Interface Substitutions in an Antibody Fv Modelled against a Bacterial Thioredoxin

The target was a thioredoxin from the Bacteroidota/Chlorobiota group; thioredoxins are small redox proteins that reduce disulfide bonds in other proteins. The binder was an antibody Fv, with its heavy chain variable domain written HC and its light chain variable domain LC. All structures and binding effects described here were computed, not measured.

Target sequence: MEEIKSIDKNGLTLGYFSTPDCNVCKTLKPKVKELLGTRYPEVKFLYVDVSNDRELAAQLNVFAVPTLILFADGKESFRMSRFVGLDELGDKIGRIYNLYF
Starting Fv, HC then LC: VH: EVQLQESGPSLVKPSQTLSLTCSVTGDSVTRRGWSWIRKFPGNKLEYMGYIIRSGSTIYHPSLKSRISITRDTSKNQHYLQLSSVTTEDTATYYCANLHRGYWGEGTLVTVSA VL: DIVLTQSPATLSVTPGDSVSLSCRASQSVSSYLHWYQQKSHESPRLLIKYASTLVSGIPSRFSGSGSGTDFTLSINSVETEDFGMYFCQQSFMIPYTFGGGTKLEIK

Backbone model:
């Protein structure tokens, strides 16, 4: 699983929107990375600290953390916010991943 | 049409490094991820590892200390290296893309003194 | 690792019979289960992807069903060209794994 610093216009990117003081985000992040590494290794991981990149968060209408957005070729495919279930996330990524690759 | 072709020595001595080449035609080696799979005597198939489109690798845990998968984008090839081989590594080796169902023809490698 | 168990190990049939091959996973693989045919001295040939999707160019007598842990490959009216080995393979999580195979042979 590749980690990147900006939304890639090619391929699949999972954007992880967080802040350093979000305890739920800190607990969820390693589980999301494990999900990608074991099931969806071609999906790129983008971590965004929204306190440091407020313009990007505003452009994407990210109003809560954690927020996870899957981008396909730079375009938003789906998002999940606040209460993110790993099984649901895996299913949603899988539907896009299986068609894309 | 995508085609995969394995090449390399058919006989390797114990303790040496097994080295195989997969030549890809009809697709770019960087456009997809590529896997190596081997079939042992007795028809057991083993997924050995995977090189993702960005070039990172994922290896089967049992092989992690001995395996290397690499690629050369200018030659449109990817490679398998397996070090410290024993007779237990005798198998038919395939390069593949499992998602698309692309398989090479396979190459038998015998490890024998 | 996710273990895939195929049964039966050998299936002896007469051309024209209809058969079902079983693959059971040690944990759920959702629909990430694929079926291959491999004849002697050939590479594996993908028949069914994602449990039930017939691959382009594969005869319609092949079909797949199941989800989770229990999967079936069906061949309606076996033809002589169908004899050989059949493997299931999961792509739910790395490392990907294969079943031990079912040998389909002439009775």
């Amino acid at each position: 699983m590749e980690e990147i610093k900006s939304i890639d216009k090619n391929g699949l990117t999972l954007g992880y929107f967080s802040t350093p003081d979000c305890n739920v985000c800190k607990t969820l992040k390693p589980k999301v990375k494990e999900l990608l590494g074991t099931r969806y290794p071609e999906v790129k991981f983008l971590y965004v600290d929204v306190s440091n990149d407020r313009e990007l968060a505003a452009q994407l209408n990210v109003f809560a953390v954690p927020t996870l957005i899957l981008f396909a070729d730079g375009k938003e495919s789906f998002r999940m916010s606040r209460f993110v279930g790993l099984d649901e996330l895996g299913d949603k990524i899988g539907r896009i991943y299986n068609l894309y690759f | 049409e995508v085609q995969l072709q394995e090449s390399g020595p058919s006989l390797v001595k114990p303790s040496q490094t097994l080295s195989l080449t997969c030549s890809v035609t009809g697709d770019s080696v960087t456009r997809r991820g590529w896997s190596w799979i081997r079939k042992f005597p007795g028809n057991k198939l083993e997924y050995m590892g995977y090189i993702i489109r960005s070039g990172s690798t994922i290896y089967h845990p049992s092989l992690k200390s001995r395996i290397s998968i690499t690629r050369d984008t200018s030659k449109n090839q990817h490679y398998l290296q397996l070090s410290s081989v024993t007779t237990e590594d005798t198998a038919t080796y395939y390069c593949a893309n499992l998602h698309r169902g692309y398989w090479g023809e396979g190459t038998l490698v015998t490890v024998s003194a | 690792d996710i273990v895939l168990t195929q049964s039966p190990a050998t299936l002896s049939v007469t051309p024209g019979d209809s058969v079902s091959l079983s693959c059971r996973a040690s944990q759920s693989v959702s629909s990430y289960l694929h079926w291959y045919q491999q004849k002697s001295h050939e590479s594996p040939r993908l028949l069914i992807k994602y449990a039930s999707t017939l691959v382009s160019g594969i005869p319609s007598r092949f079909s797949g069903s199941g989800s989770g842990t229990d999967f079936t490959l069906s061949i309606n009216s076996v033809e002589t060209e169908d004899f050989g080995m059949y493997f299931c393979q999961q792509s739910f999580m790395i490392p990907y794994t294969f079943g031990g195979g079912t040998k389909l042979e002439i009775k």

Numbering is sequential along each chain shown, not an antibody scheme.

In the starting model, the Fv sat over a target surface built from the end of a helix (G37, T38, R39), the loop after it (Y40, P41, E42), the N-terminal E2 and the C-terminal stretch from Y97 to F101. CDR-H2 lay over the loop. There HC Y50 hydrogen-bonded to E42 and HC I52 rested on it, while HC R53 formed a salt bridge with E42, touched F101 and sat near the like-charged K44. HC S54 hydrogen-bonded to E2, and HC I58 lay against P41. The light chain covered the helix end and N98: LC Y32 hydrogen-bonded to Y40 and N98, LC Y50 covered N98, LC F92 met R39, LC M93 met T38, and LC I94 paired backbone to backbone with T38 while resting on P41.

Each mutant was compared with the template, the best design so far, and replaced it only if predicted affinity rose.

1. The first mutant carried HC G33P in CDR-H1, where glycine only grazed target E42. Predicted affinity was much lower, and the starting design remained the template. The model found no dependable placement for the mutant, so there were no new contacts to read. Proline is bulkier and more rigid than glycine, which may not have suited this tight spot.

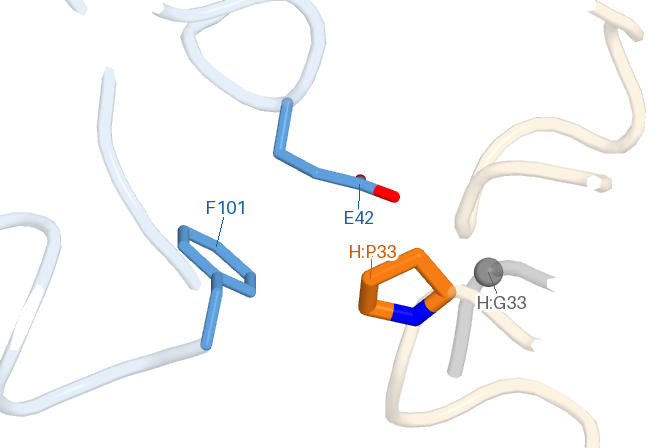
Close-up of HC G33P near target E42 and F101, with the old side chain in gray, the new one in orange and the target residues in blue. Only one of the repeated predictions is pictured each time, with dashes for its possible hydrogen bonds; the discussion ignores those that don't recur across predictions.

2. The next swap was LC I94L in CDR-L3. Isoleucine had paired through its backbone with target T38 and rested on P41. The predicted effect was positive, and this mutant became the template. Leucine kept both contacts and also lay against T38. The two side chains are equally greasy but differently branched, so the likely gain was a better fit to T38 and P41.

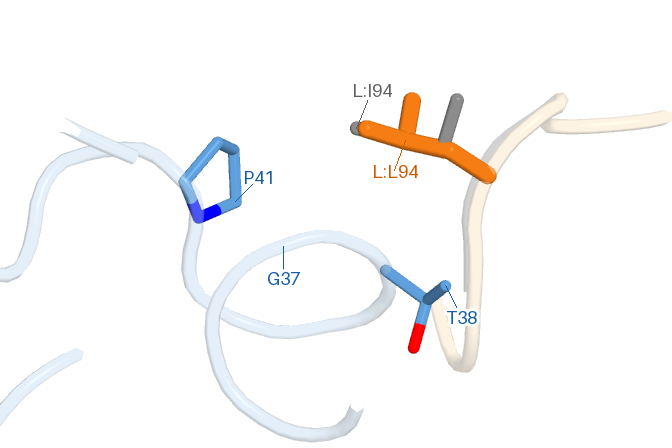
Close-up of LC I94L with target G37, T38 and P41.

3. LC Y32M altered CDR-L1, where tyrosine hydrogen-bonded to target Y40 and N98 and also covered N98. Predicted affinity was lower, and the template stood. Methionine still lay on N98, but both hydrogen bonds were gone. It has no hydroxyl group, which probably explains the loss at this polar patch.

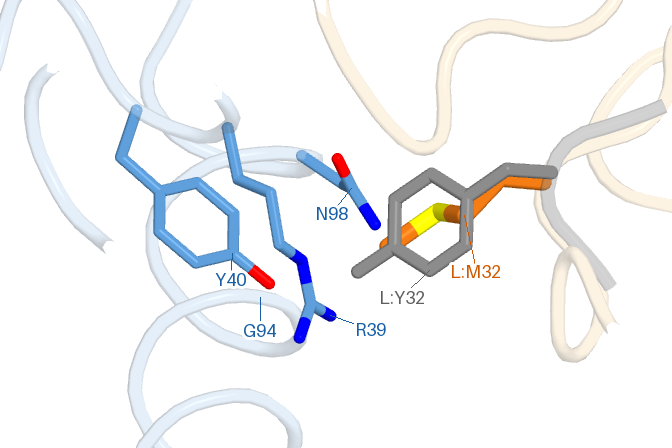
Close-up of LC Y32M with target R39, Y40, G94 and N98.

4. LC M93D replaced the CDR-L3 methionine that covered target T38. The predicted effect was strongly negative, so the swap was dropped. No reliable arrangement of the complex emerged, leaving the contacts of the new residue unknown. Aspartate is much shorter than methionine, and it may have been unable to cover T38.

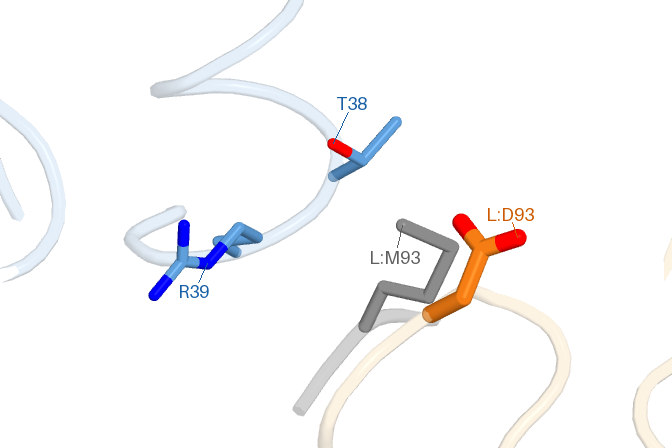
Close-up of LC M93D, laid onto the earlier design's pose, with target T38 and R39.

5. HC I52F+H99M changed two loops at once. In CDR-H2, I52 had rested on target E42; in CDR-H3, H99 had made only marginal contact with Y97 and F101. The pair gave much lower predicted affinity and was not kept. The modelled complex was again too uncertain to show contacts. A large aromatic ring at position 52 may have crowded the loop, but the share of each swap cannot be separated.

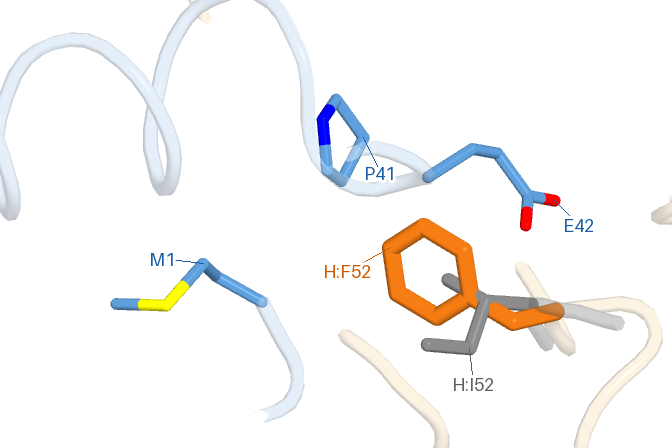
Close-up of HC I52F, laid onto the earlier design's pose, with target M1, P41 and E42.

6. HC I52A tested a small side chain at the same CDR-H2 position, again replacing the isoleucine that lay on target E42. Predicted affinity fell sharply, and the template was unchanged. Alanine only skimmed E42, and the neighboring HC S54 lost its hydrogen bond to E2. Alanine was probably too small to fill the space over the loop.

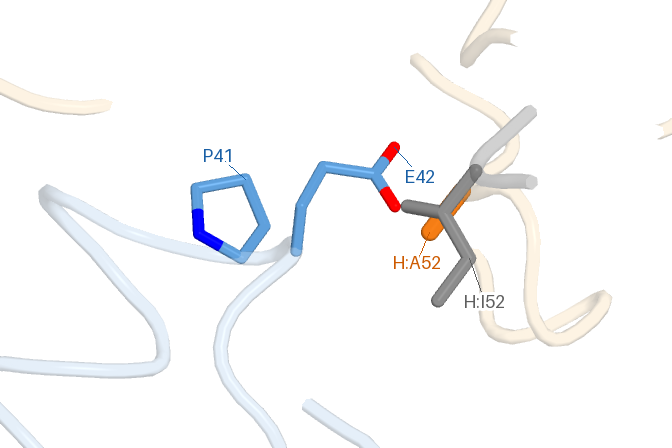
Close-up of HC I52A with target P41 and E42.

7. HC I52A+LC F92Y combined that alanine with a swap in CDR-L3, where F92 covered target R39 and hydrogen-bonded to it through its backbone. The outcome was again a much lower predicted affinity, and neither swap was adopted. A52 brushed P41 and E42. Y92 still covered R39 but without the backbone hydrogen bond, and LC Y32 lost its bond to Y40. Since I52A had done comparable harm alone, the effect of F92Y stayed unresolved.

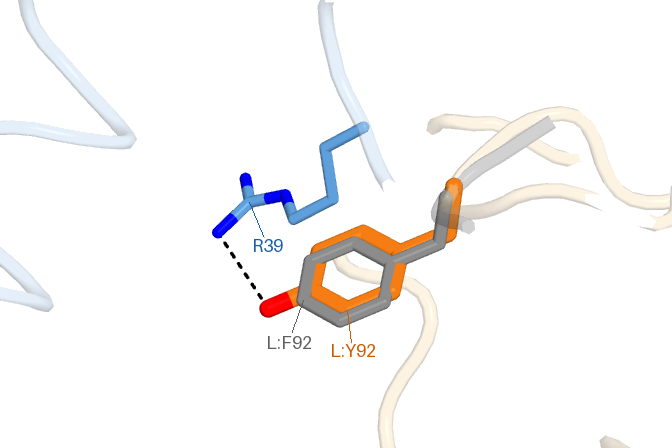
Close-up of LC F92Y with target R39.

8. HC R53S removed the CDR-H2 arginine that formed a salt bridge with target E42, lay against E42 and F101, and hydrogen-bonded to E42 through its backbone. The predicted effect was negative and large; the template kept its arginine. S53 retained the backbone bond and added a side-chain hydrogen bond to E42, while HC G33 gained a backbone bond to the same residue. These apparently did not make up for the lost charge pairing and bulk.

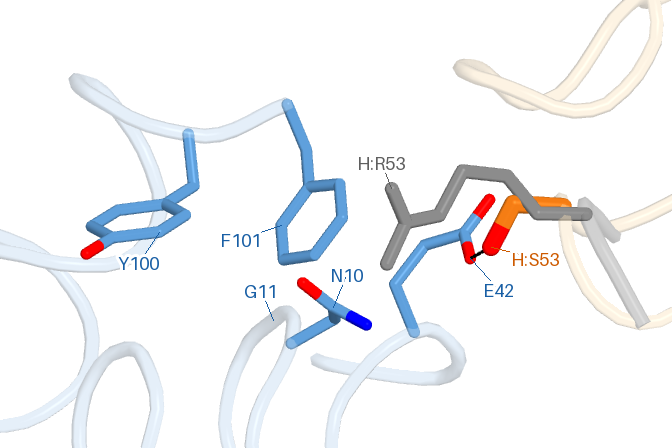
Close-up of HC R53S with target N10, G11, E42, Y100 and F101.

9. HC S54T+LC Y50T placed threonine in both chains. HC S54 had hydrogen-bonded to target E2, and LC Y50, in CDR-L2, had covered N98. Predicted affinity was lower for the pair, and the template carried on without it. T54 kept its bond to E2 and lay against it as well, but T50 held no lasting contact with the target, and LC Y32 lost its bond to Y40. The smaller, non-aromatic T50 is a plausible cause, though the swaps were not tested apart.

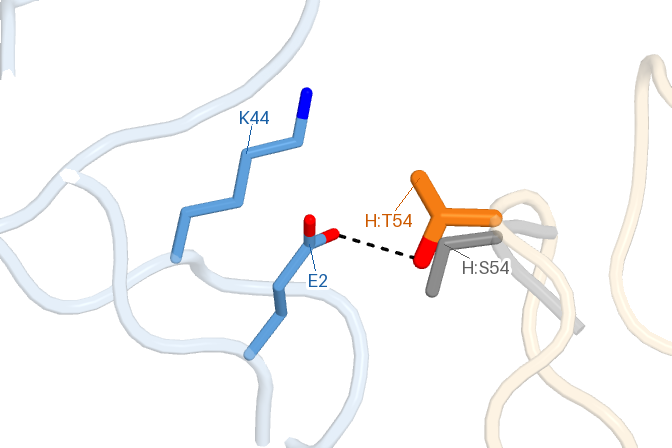
Close-up of HC S54T with target E2 and K44.

10. HC I52T returned to the CDR-H2 position where isoleucine lay on target E42. Here predicted affinity was higher, and the mutant became the template. T52 still covered E42, and the side chain of HC R53 gained a hydrogen bond to the backbone of N10, although HC I58 no longer touched P41. Threonine has more bulk than alanine and more polarity than isoleucine, a mix that may suit a surface beside an acidic residue.

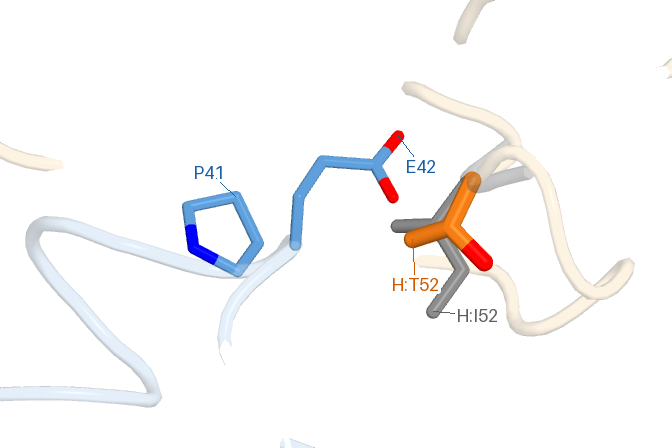
Close-up of HC I52T with target P41 and E42.

11. LC L94F put an aromatic ring in CDR-L3 in place of the leucine that lay on target T38 and P41 and paired with the T38 backbone. The predicted effect was strongly negative, and L94 stayed. The model could not place this complex with confidence. The larger, flat ring probably did not fit where leucine had.

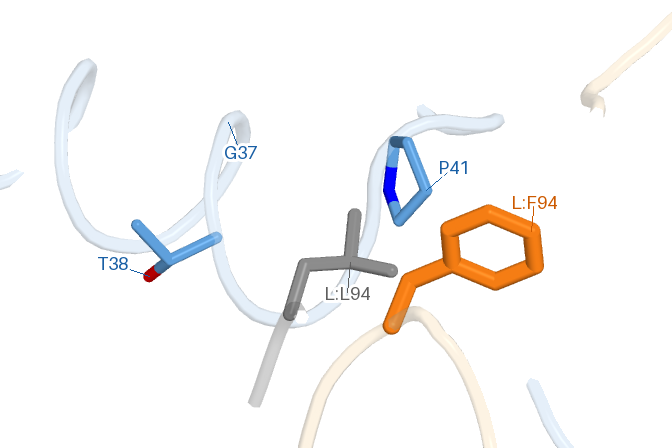
Close-up of LC L94F with target G37, T38 and P41.

12. HC Y50R+S54E changed two CDR-H2 residues. Y50 had hydrogen-bonded to target E42 and covered P41 and E42; S54 had hydrogen-bonded to E2. Much lower predicted affinity followed, and both swaps were discarded. R50 gained a salt bridge with E42 and a hydrogen bond to Y97, but E54 merely grazed G11 and K44, and HC R53 lost its bonds to N10 and to E42 through its backbone. Glutamate's negative charge was probably a poor match for E2, yet the two swaps cannot be weighed separately.

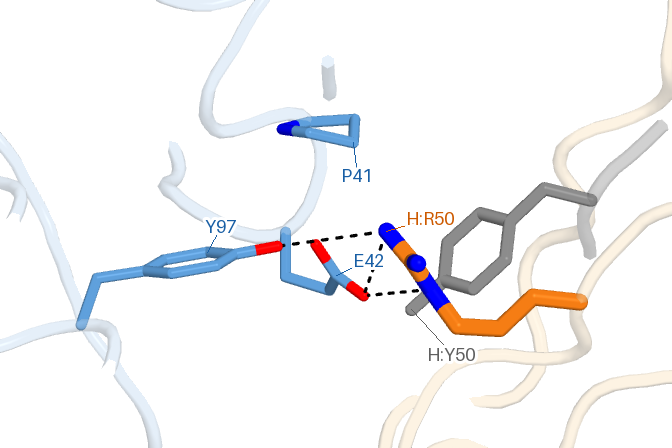
Close-up of HC Y50R with target P41, E42 and Y97.

13. HC R53I tested a greasy side chain where arginine paired with target E42, lay on E42 and F101, and hydrogen-bonded to the N10 backbone. Predicted affinity was lower, and the template held. I53 still covered E42 and F101 and kept its backbone bond to E42, while HC I58 regained P41. What it could not supply was charge, so the missing salt bridge likely mattered.

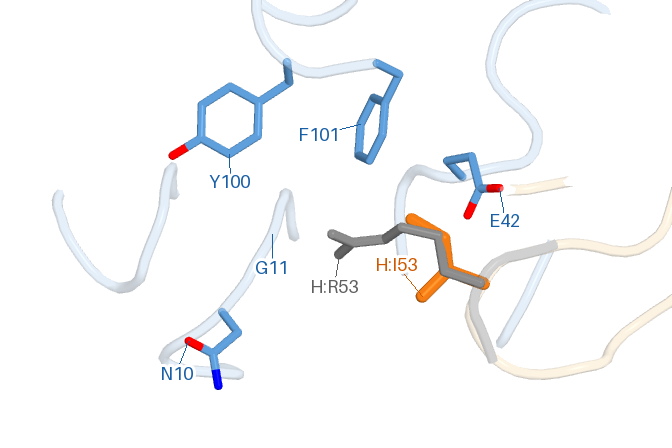
Close-up of HC R53I with target N10, G11, E42, Y100 and F101.

14. HC S54R replaced the CDR-H2 serine that hydrogen-bonded to target E2. This mutant, too, had lower predicted affinity and was set aside. R54 lay against E2 and K44 and formed a salt bridge with D8, but the bond to E2 was gone, and LC Y32 and LC Y50 lost bonds to Y40 and N98. Its closeness to the like-charged K44 may have offset the new salt bridge.

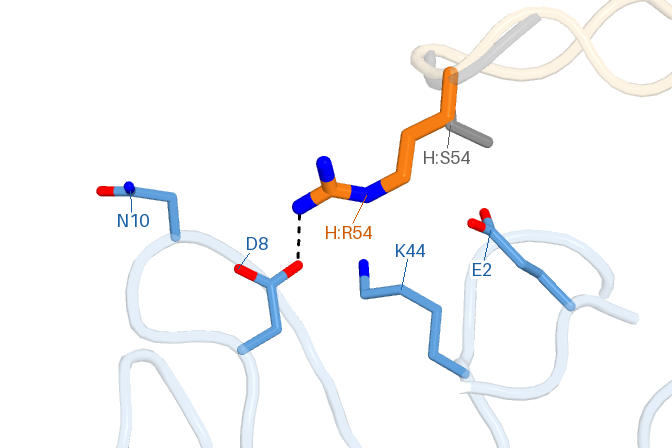
Close-up of HC S54R with target E2, D8, N10 and K44.

15. HC S56N+LC M93R joined a CDR-H2 swap to one in CDR-L3. S56 had only brushed target E2, while M93 had covered T38. The predicted effect was positive, and the double mutant became the template. N56 formed a hydrogen bond to E2, and R93 still covered T38. Asparagine's polar side chain suits an acidic partner, and arginine is long enough to stand in for methionine, but the gain belongs to the pair.

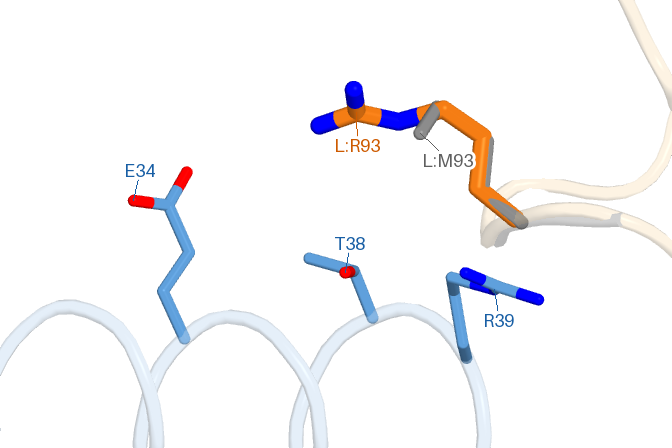
Close-up of LC M93R with target E34, T38 and R39.

16. HC R100Y altered CDR-H3, where the binder's R100 made slight contact with target Y100 and F101. Predicted affinity dropped far below that of the template, which was retained. The new tyrosine lay against F101, and HC N56 against E2, but HC R53 lost its bond to N10 and LC Y32 its bond to Y40. These contacts do not fully explain so large a drop.

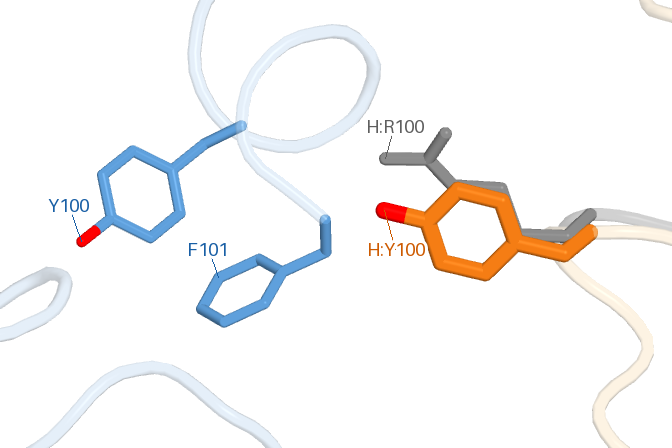
Close-up of HC R100Y with target Y100 and F101.

17. LC F92L+L94Y changed two CDR-L3 neighbors. F92 had covered target R39; L94 had covered T38 and P41 and paired with the T38 backbone. The result was much lower predicted affinity, and neither swap was carried forward. L92 still met R39, and Y94 kept the backbone pairing and P41 but no longer lay on T38; LC Y32 also came off N98. Tyrosine's bulky ring may have been the poorer fit, though the pair leaves this open.

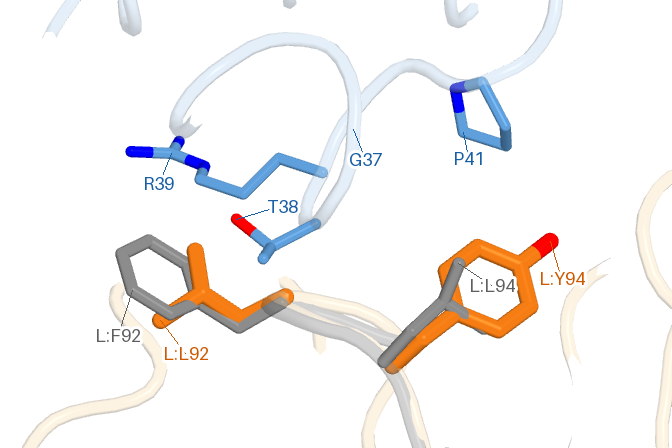
Close-up of LC F92L and L94Y with target G37, T38, R39 and P41.

18. HC G33L revisited CDR-H1, where glycine only grazed target E42. The predicted effect was negative and large, and the template kept its glycine. No trustworthy pose was obtained, so contacts could not be compared. Leucine's added bulk probably crowded this position.

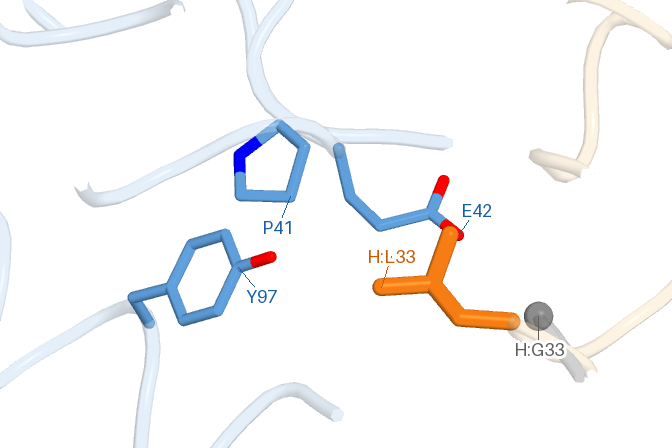
Close-up of HC G33L, laid onto the earlier design's pose, with target P41, E42 and Y97.

The best design overall was therefore the HC S56N+LC M93R mutant, which also carried LC I94L and HC I52T. Its predicted affinity was much higher than that of the starting design, and its interface was modelled with confidence.

Final Fv, HC then LC: VH: EVQLQESGPSLVKPSQTLSLTCSVTGDSVTRRGWSWIRKFPGNKLEYMGYITRSGNTIYHPSLKSRISITRDTSKNQHYLQLSSVTTEDTATYYCANLHRGYWGEGTLVTVSA VL: DIVLTQSPATLSVTPGDSVSLSCRASQSVSSYLHWYQQKSHESPRLLIKYASTLVSGIPSRFSGSGSGTDFTLSINSVETEDFGMYFCQQSFRLPYTFGGGTKLEIK

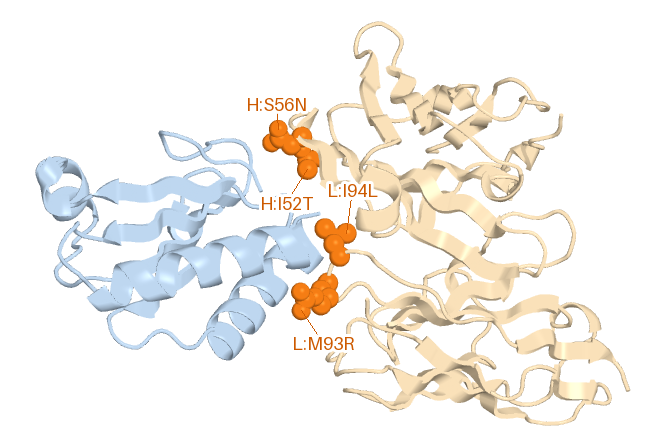
The whole final complex, with the target in pale blue, the binder in pale orange and the side chains that differ from the start as orange spheres.

What this target wants from a binder

The predictions favor a CDR-H2 that answers the acidic E42 and E2. HC R53 is the clearest case: serine and isoleucine both lowered predicted affinity, so position 53 appears to need positive charge as well as reach. Position 52 favors threonine, with alanine apparently too small and phenylalanine doubtful because it was tested only alongside H99M. Position 54 favors a small polar residue that can bond to E2; arginine was worse alone, while threonine and glutamate were tried only in pairs. HC Y50 bonds to E42, but its replacement was never isolated.

On the light chain, the predictions favor tyrosine at position 32 for its bonds to Y40 and N98, and leucine at position 94 against T38 and P41. Aromatic rings at 94 fared badly, though tyrosine came with a second swap. Position 93 seems to need a long side chain over T38, and aspartate there is best avoided. HC N56 and LC R93 were favored together, so their separate value is unknown. LC F92 and LC Y50 cover R39 and N98, but their swaps also came in pairs.

Two positions with little target contact still deserve care. HC G33 is best left as glycine, since both proline and leucine cost the model its confident pose. HC R100 is best kept as well, although its contacts do not show why.